The target is glutaredoxin: MAKVEIYTTPFCPYCERAKALLARKGIAFEEKDAPHGSQARRDAIERSGGRTTVPQIFIDGRAVGGSDDLAALERAGKLDALLTGQSGSP

The starting design is a 75-residue minibinder: SRRRRALVKEMGFQLEEFEPRVARLPPELAARVRRKARALERILARVGSVSDAEFERLKRRAIRLMREIAARLPN

Backbone model:
Amino acid sequence: MAKVEIYTTPFCPYCERAKALLARKGIAFEEKDAPHGSQARRDAIERSGGRTTVPQIFIDGRAVGGSDDLAALERAGKLDALLTGQSGSP
Amino acid sequence: SRRRRALVKEMGFQLEEFEPRVARLPPELAARVRRKARALERILARVGSVSDAEFERLKRRAIRLMREIAARLPN
């Protein structure tokens, strides 16, 4: 199974949506509390290549983006392969 | 009090992050979303000066407003 990390804040509806999607698919994830101004928020910005918002989602270390991006992968039928750890094969 | 300051700070930043997306909505929908954002701002202005019981009630209402705003913005 893929390693999933999600940077979040309290009071974040998009964070709730992203976590709900992962939970519906039965995927464990590491939630990293990243309020504005925290080191974790700076880490999320750096790892995402400059995205300043939460959630920021990483699957096997690769930046997926936010809640919209995760949902788009699901709608396109591409998320299951990422979560099983098979998307990154060349 | 740290809880109250944290709530105001974090929700304030989220409202700022919403604004570019609200600006892209049709005017009627944007107006409805902005009315909810103003209601949320009024709550945030009060939470530092109310009883603990009232704070919990206002916090729940603020969370509901935040969810309502997010529901109207593009996913």

All structures and binding outcomes here are computed predictions, with no experiment behind them.

The first step is Ala6Val, in helix 1 of the binder. Versus the starting design, this variant is predicted to be the stronger binder. Ala6 has no lasting contact with the target, whereas Val6 just reaches target Phe11, so a little extra nonpolar contact may account for the gain. The variant becomes the template, the design on which further mutations are made.

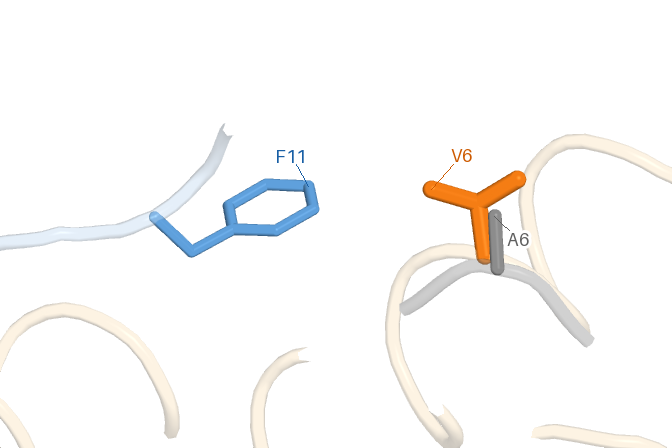
Ala6Val beside target Phe11, with the old side chain in gray, the new one in orange and the target in blue. Only one of the repeated predictions is pictured each time, with dashes for its possible hydrogen bonds; the discussion ignores those that don't recur across predictions.

The Arg67Glu variant, altered in helix 3, shows poorer predicted binding. Both side chains rest against target Pro13, but only arginine forms a salt bridge with target Glu16. Placing a second negative charge there probably costs more than is recovered by new packing of binder Val6 on target Pro10 and binder Lys59 on target Phe11. Arg67 stays.

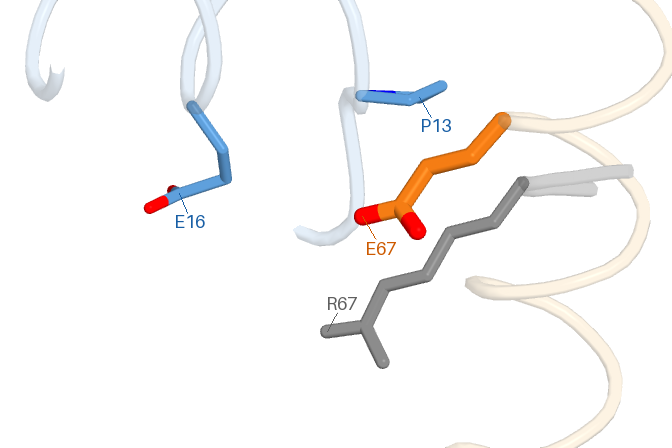
Arg67Glu with target Pro13 and Glu16.

Arg21Val, in helix 1, leaves the binder's modelled hold on the target looser. Arg21 donates a hydrogen bond to target Tyr14, while the short, nonpolar valine finds no steady partner. Binder Gln14 also loses its hydrogen bond to the backbone of target Phe11 and its contact with target Cys12. The template is unchanged.

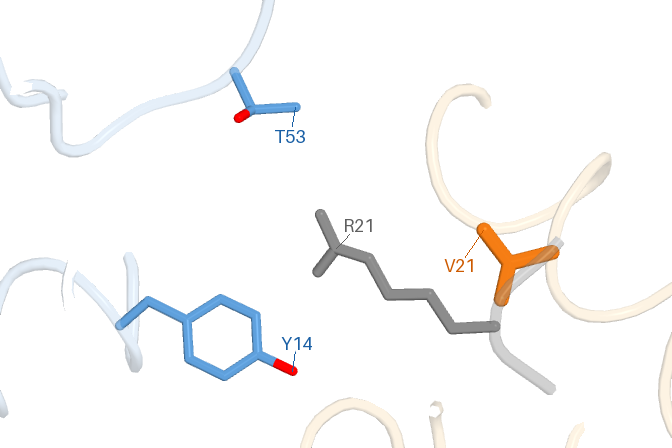
Arg21Val near target Tyr14 and Thr53.

At the same position, the predicted effect of Arg21Tyr is to weaken binding. Although tyrosine can form hydrogen bonds, it does not replace the one to target Tyr14, and binder Gln14 loses the same contacts as before. This suggests that the reach and geometry of arginine matter, and Arg21 is kept.

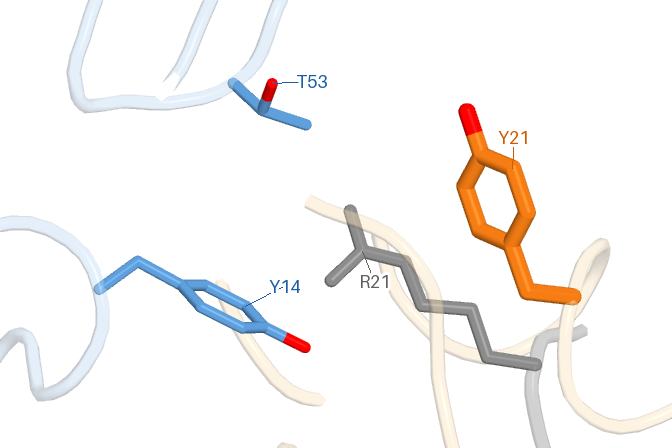
Arg21Tyr near target Tyr14 and Thr53.

The next step, Leu73Gln, lies in the loop after helix 3. Versus the template, the variant is expected to be the weaker binder. Leu73 hydrogen-bonds to target Tyr14 through its own backbone; with glutamine, no reliable bound arrangement emerges. Glutamine has the same backbone groups, so that bond alone does not explain the result. The mutation is dropped.

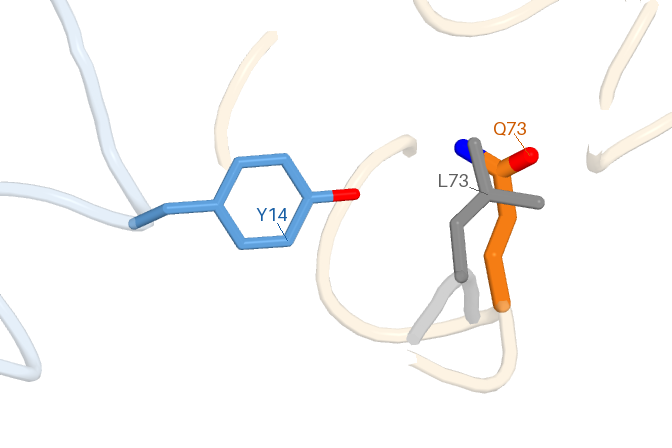
Leu73Gln laid onto the template's pose, beside target Tyr14.

The Glu10Thr variant, in helix 1, shows far poorer computed binding. Glu10 lies against target Pro35 and hydrogen-bonds to both the backbone and the side chain of target His36. With threonine, the binder cannot be placed with confidence, plausibly because a short, neutral side chain cannot reproduce those bonds. Glu10 remains.

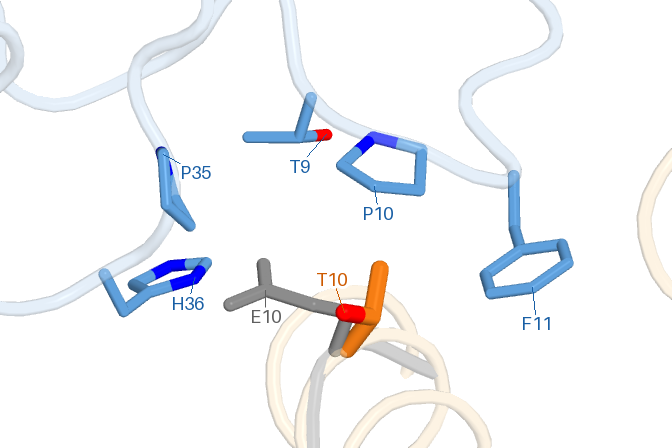
Glu10Thr superimposed on the template's pose, with target Phe11, Pro35 and His36 among the residues drawn.

Arg67Val leaves the predicted grip looser than the template's. Valine preserves the contact with target Pro13, and binder Lys59 settles against target Phe11, but the salt bridge to target Glu16 is gone. Since neutral and acidic replacements both fall short, loss of the charge pair is the likely common cause. The template keeps arginine.

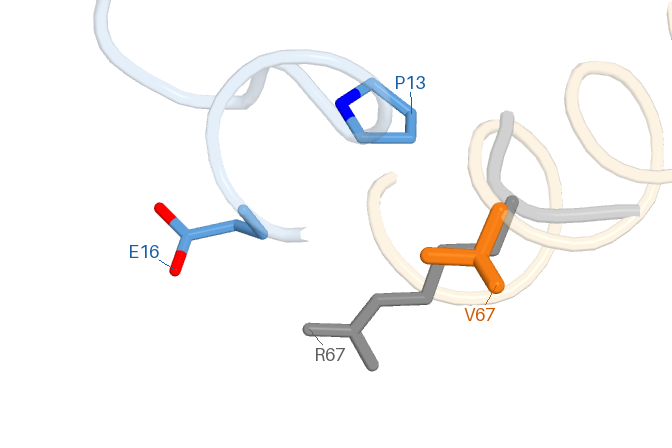
Arg67Val with target Pro13 and Glu16.

Asn75Leu, at the binder's C-terminus, is computed to weaken binding. Asn75 lies against target Tyr14, and its backbone hydrogen-bonds to the backbone and side chain of target Asp68. The leucine variant has no dependable pose to inspect, but a polar residue may suit this chain end better. Asn75 is retained.

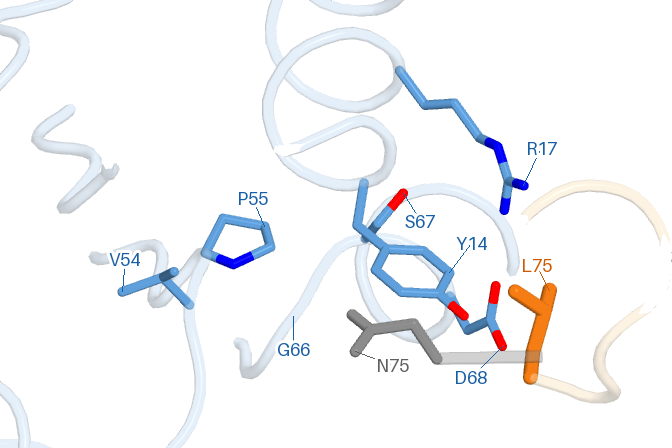
Asn75Leu laid onto the template's pose, near target residues including Tyr14, Ser67 and Asp68.

Compared with the template, the Ala70Asp variant is predicted to be a much weaker binder. Ala70, in helix 3, fits against target Pro13 and Tyr14 while its backbone hydrogen-bonds to target Arg17. With aspartate, the binder's placement becomes uncertain. A larger, charged group probably crowds these rings and is costly to strip of water. Alanine stays.

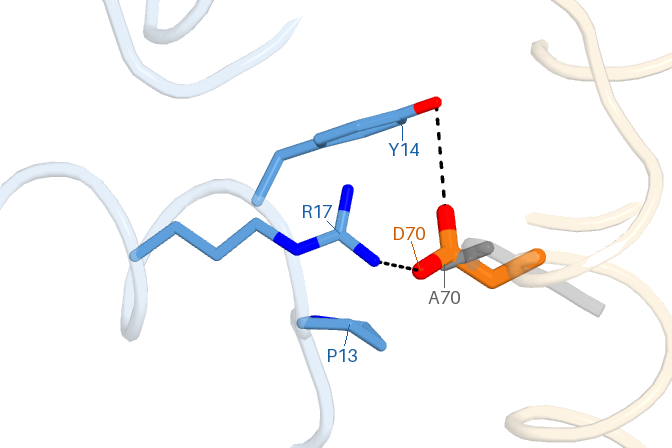
Ala70Asp with target Pro13, Tyr14 and Arg17.

The Ile63Val variant, also in helix 3, shows essentially unchanged binding in the prediction. Ile63 sits against target Phe11, which the smaller valine only grazes. Binder Val6 and Lys59 gain packing on target Pro10 and Phe11, respectively, while binder Gln14 loses its contact with target Cys12. These shifts may cancel, and the template keeps Ile63.

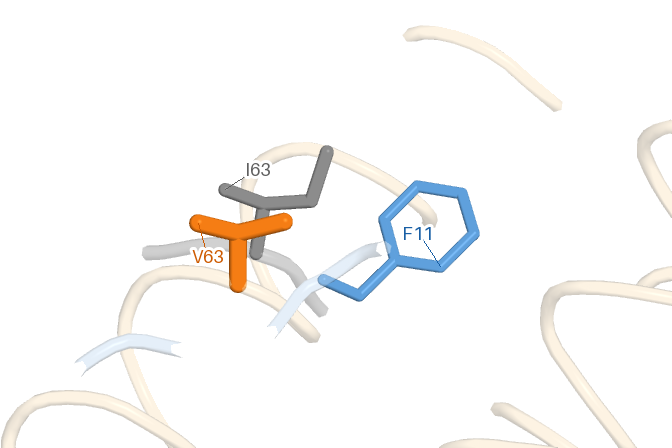
Ile63Val beside target Phe11.

Lys59Ile, one helical turn away, loosens the modelled hold on the target. Lys59 only brushes target Phe11, yet the isoleucine variant has no well-defined bound position. So light a contact does not explain the loss. The mutation is not carried forward.

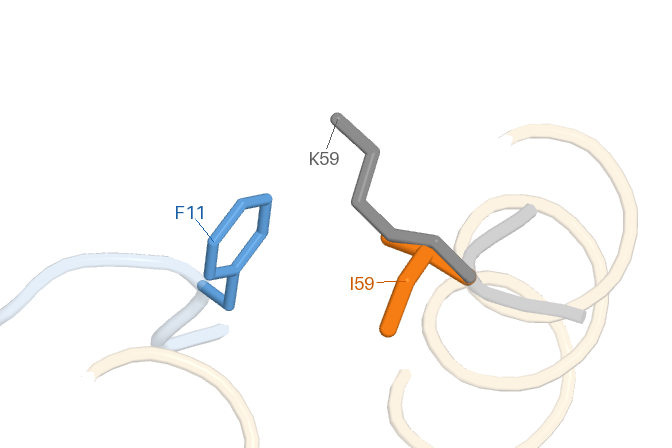
Lys59Ile beside target Phe11.

The expected effect of Glu10Ile is to weaken binding greatly. Isoleucine could in principle lie against target Pro35, but its side chain cannot hydrogen-bond to target His36, and no trustworthy pose results. Together with Glu10Thr, this points to a need for the carboxylate, although both replacements are also β-branched and may suit the helix less well. Glu10 is kept.

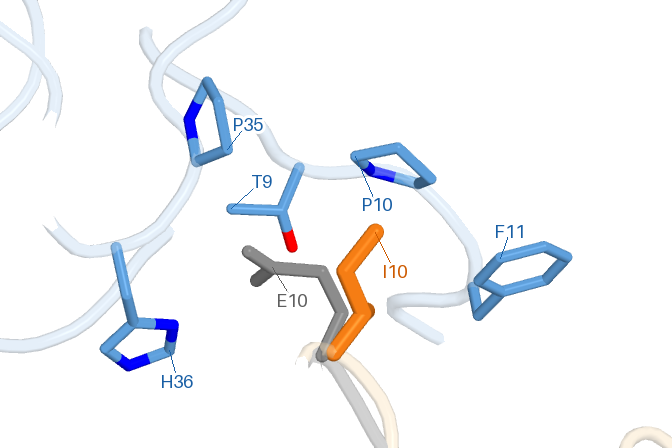
Glu10Ile superimposed on the template's pose, near target residues including Phe11, Pro35 and His36.

Versus the template, the Leu73Tyr variant is predicted to be by far the weaker binder. The template's backbone hydrogen bond to target Tyr14 can no longer be assessed, because the variant's placement is unreliable. The bulky aromatic ring may be hard to accommodate in this loop. The template stands.

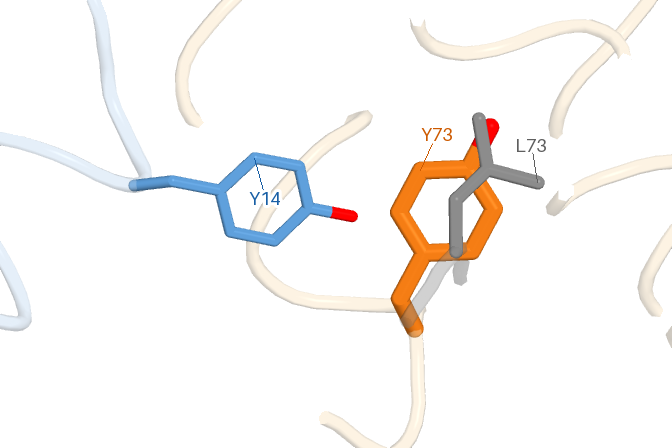
Leu73Tyr beside target Tyr14.

The Leu73Lys variant shows much poorer computed binding. Again, an arrangement with the loop backbone bonded to target Tyr14 gives way to an uncertain one. A long, charged side chain seems a poor substitute for leucine here, and the mutation is set aside.

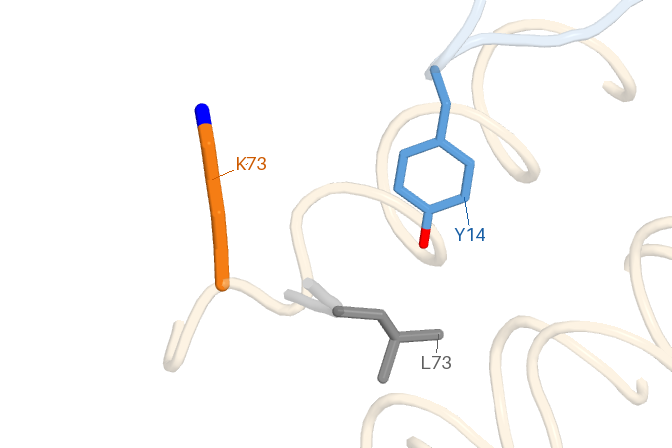
Leu73Lys laid onto the template's pose, beside target Tyr14.

Leu73Val leaves the binder's predicted hold tighter. Valine makes the same backbone hydrogen bond to target Tyr14 as leucine, so the contacts do not reveal why. Read alongside glutamine, tyrosine and lysine, the result suggests that a compact, nonpolar side chain best supports the loop. This variant, which also carries Val6, becomes the template.

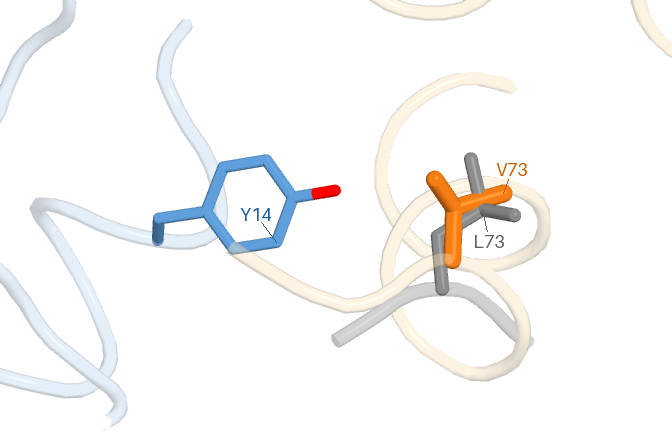
Leu73Val beside target Tyr14.

The computed effect of Phe18Met, in helix 1, is to strengthen binding. Both residues press against target Tyr14, so no new partner accounts for the gain. Flexible methionine may mould to the tyrosine ring better than rigid phenylalanine does. Met18 joins the template.

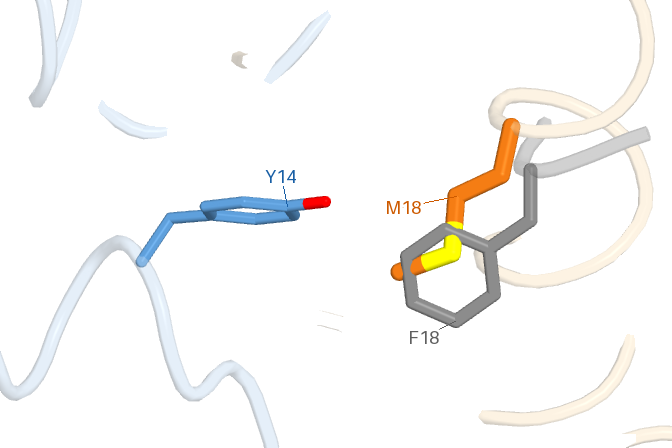
Phe18Met with target Tyr14.

Another step in helix 1, Leu7Phe, gives a variant expected to bind more weakly than the template. Leucine and phenylalanine both lie against target Phe11, which leaves the cause open. The larger ring may simply fit less well, and Leu7 stays.

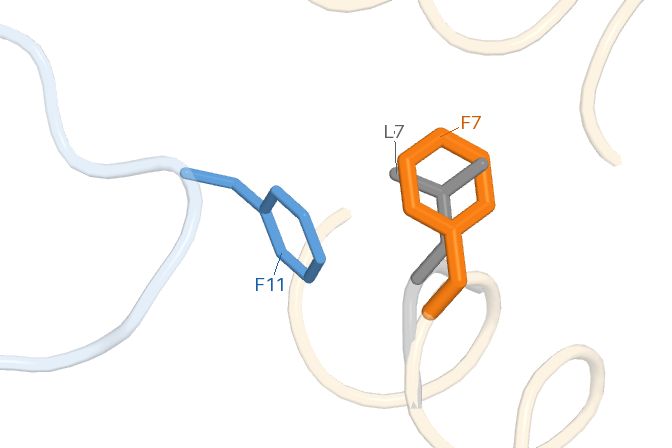
Leu7Phe with target Phe11.

The best design of the series is Ala6Val/Phe18Met/Leu73Val, predicted to bind far better than the starting design and with a confidently modelled interface: SRRRRVLVKEMGFQLEEMEPRVARLPPELAARVRRKARALERILARVGSVSDAEFERLKRRAIRLMREIAARVPN

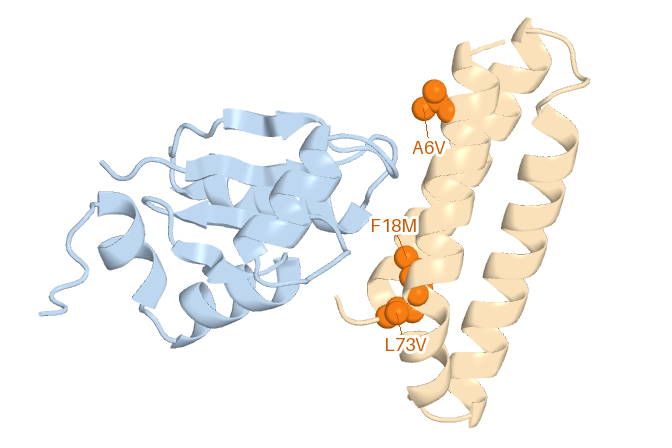
The final complex, with the target in pale blue, the binder in pale orange and the side chains changed by Ala6Val/Phe18Met/Leu73Val as orange spheres.

Against glutaredoxin, the predictions favor a binder that covers target Phe11, Pro13 and Tyr14 with nonpolar side chains of modest size. Binder Leu7, Met11 and Ile63 meet target Phe11; binder Met66 and Ala70 meet target Pro13; and binder Met18 and Ala70 meet target Tyr14. Methionine is preferred to phenylalanine at position 18. Valine is preferred to alanine at 6, is tolerated at 63, and is the best residue tried at 73, where the contact runs through the backbone.

Around this patch, the predictions favor matched polar partners: binder Glu10 for the backbone of target His36, and binder Arg67 for target Glu16. They also favor binder Asn75 beside target Tyr14, Ser67 and Asp68, and arginine at 21, although its bond to target Tyr14 is absent from the final model. Untested by mutation, binder Phe13 lies against target His36, binder Gln14 bonds to the backbone of target Pro10 and Phe11, and binder Glu17 pairs with target Arg41.

The binder changes most strongly disfavored are threonine or isoleucine at 10, aspartate at 70, and tyrosine or lysine at 73. Smaller predicted losses argue against giving up Arg21 or Arg67, and against phenylalanine at 7, isoleucine at 59, glutamine at 73 and leucine at 75.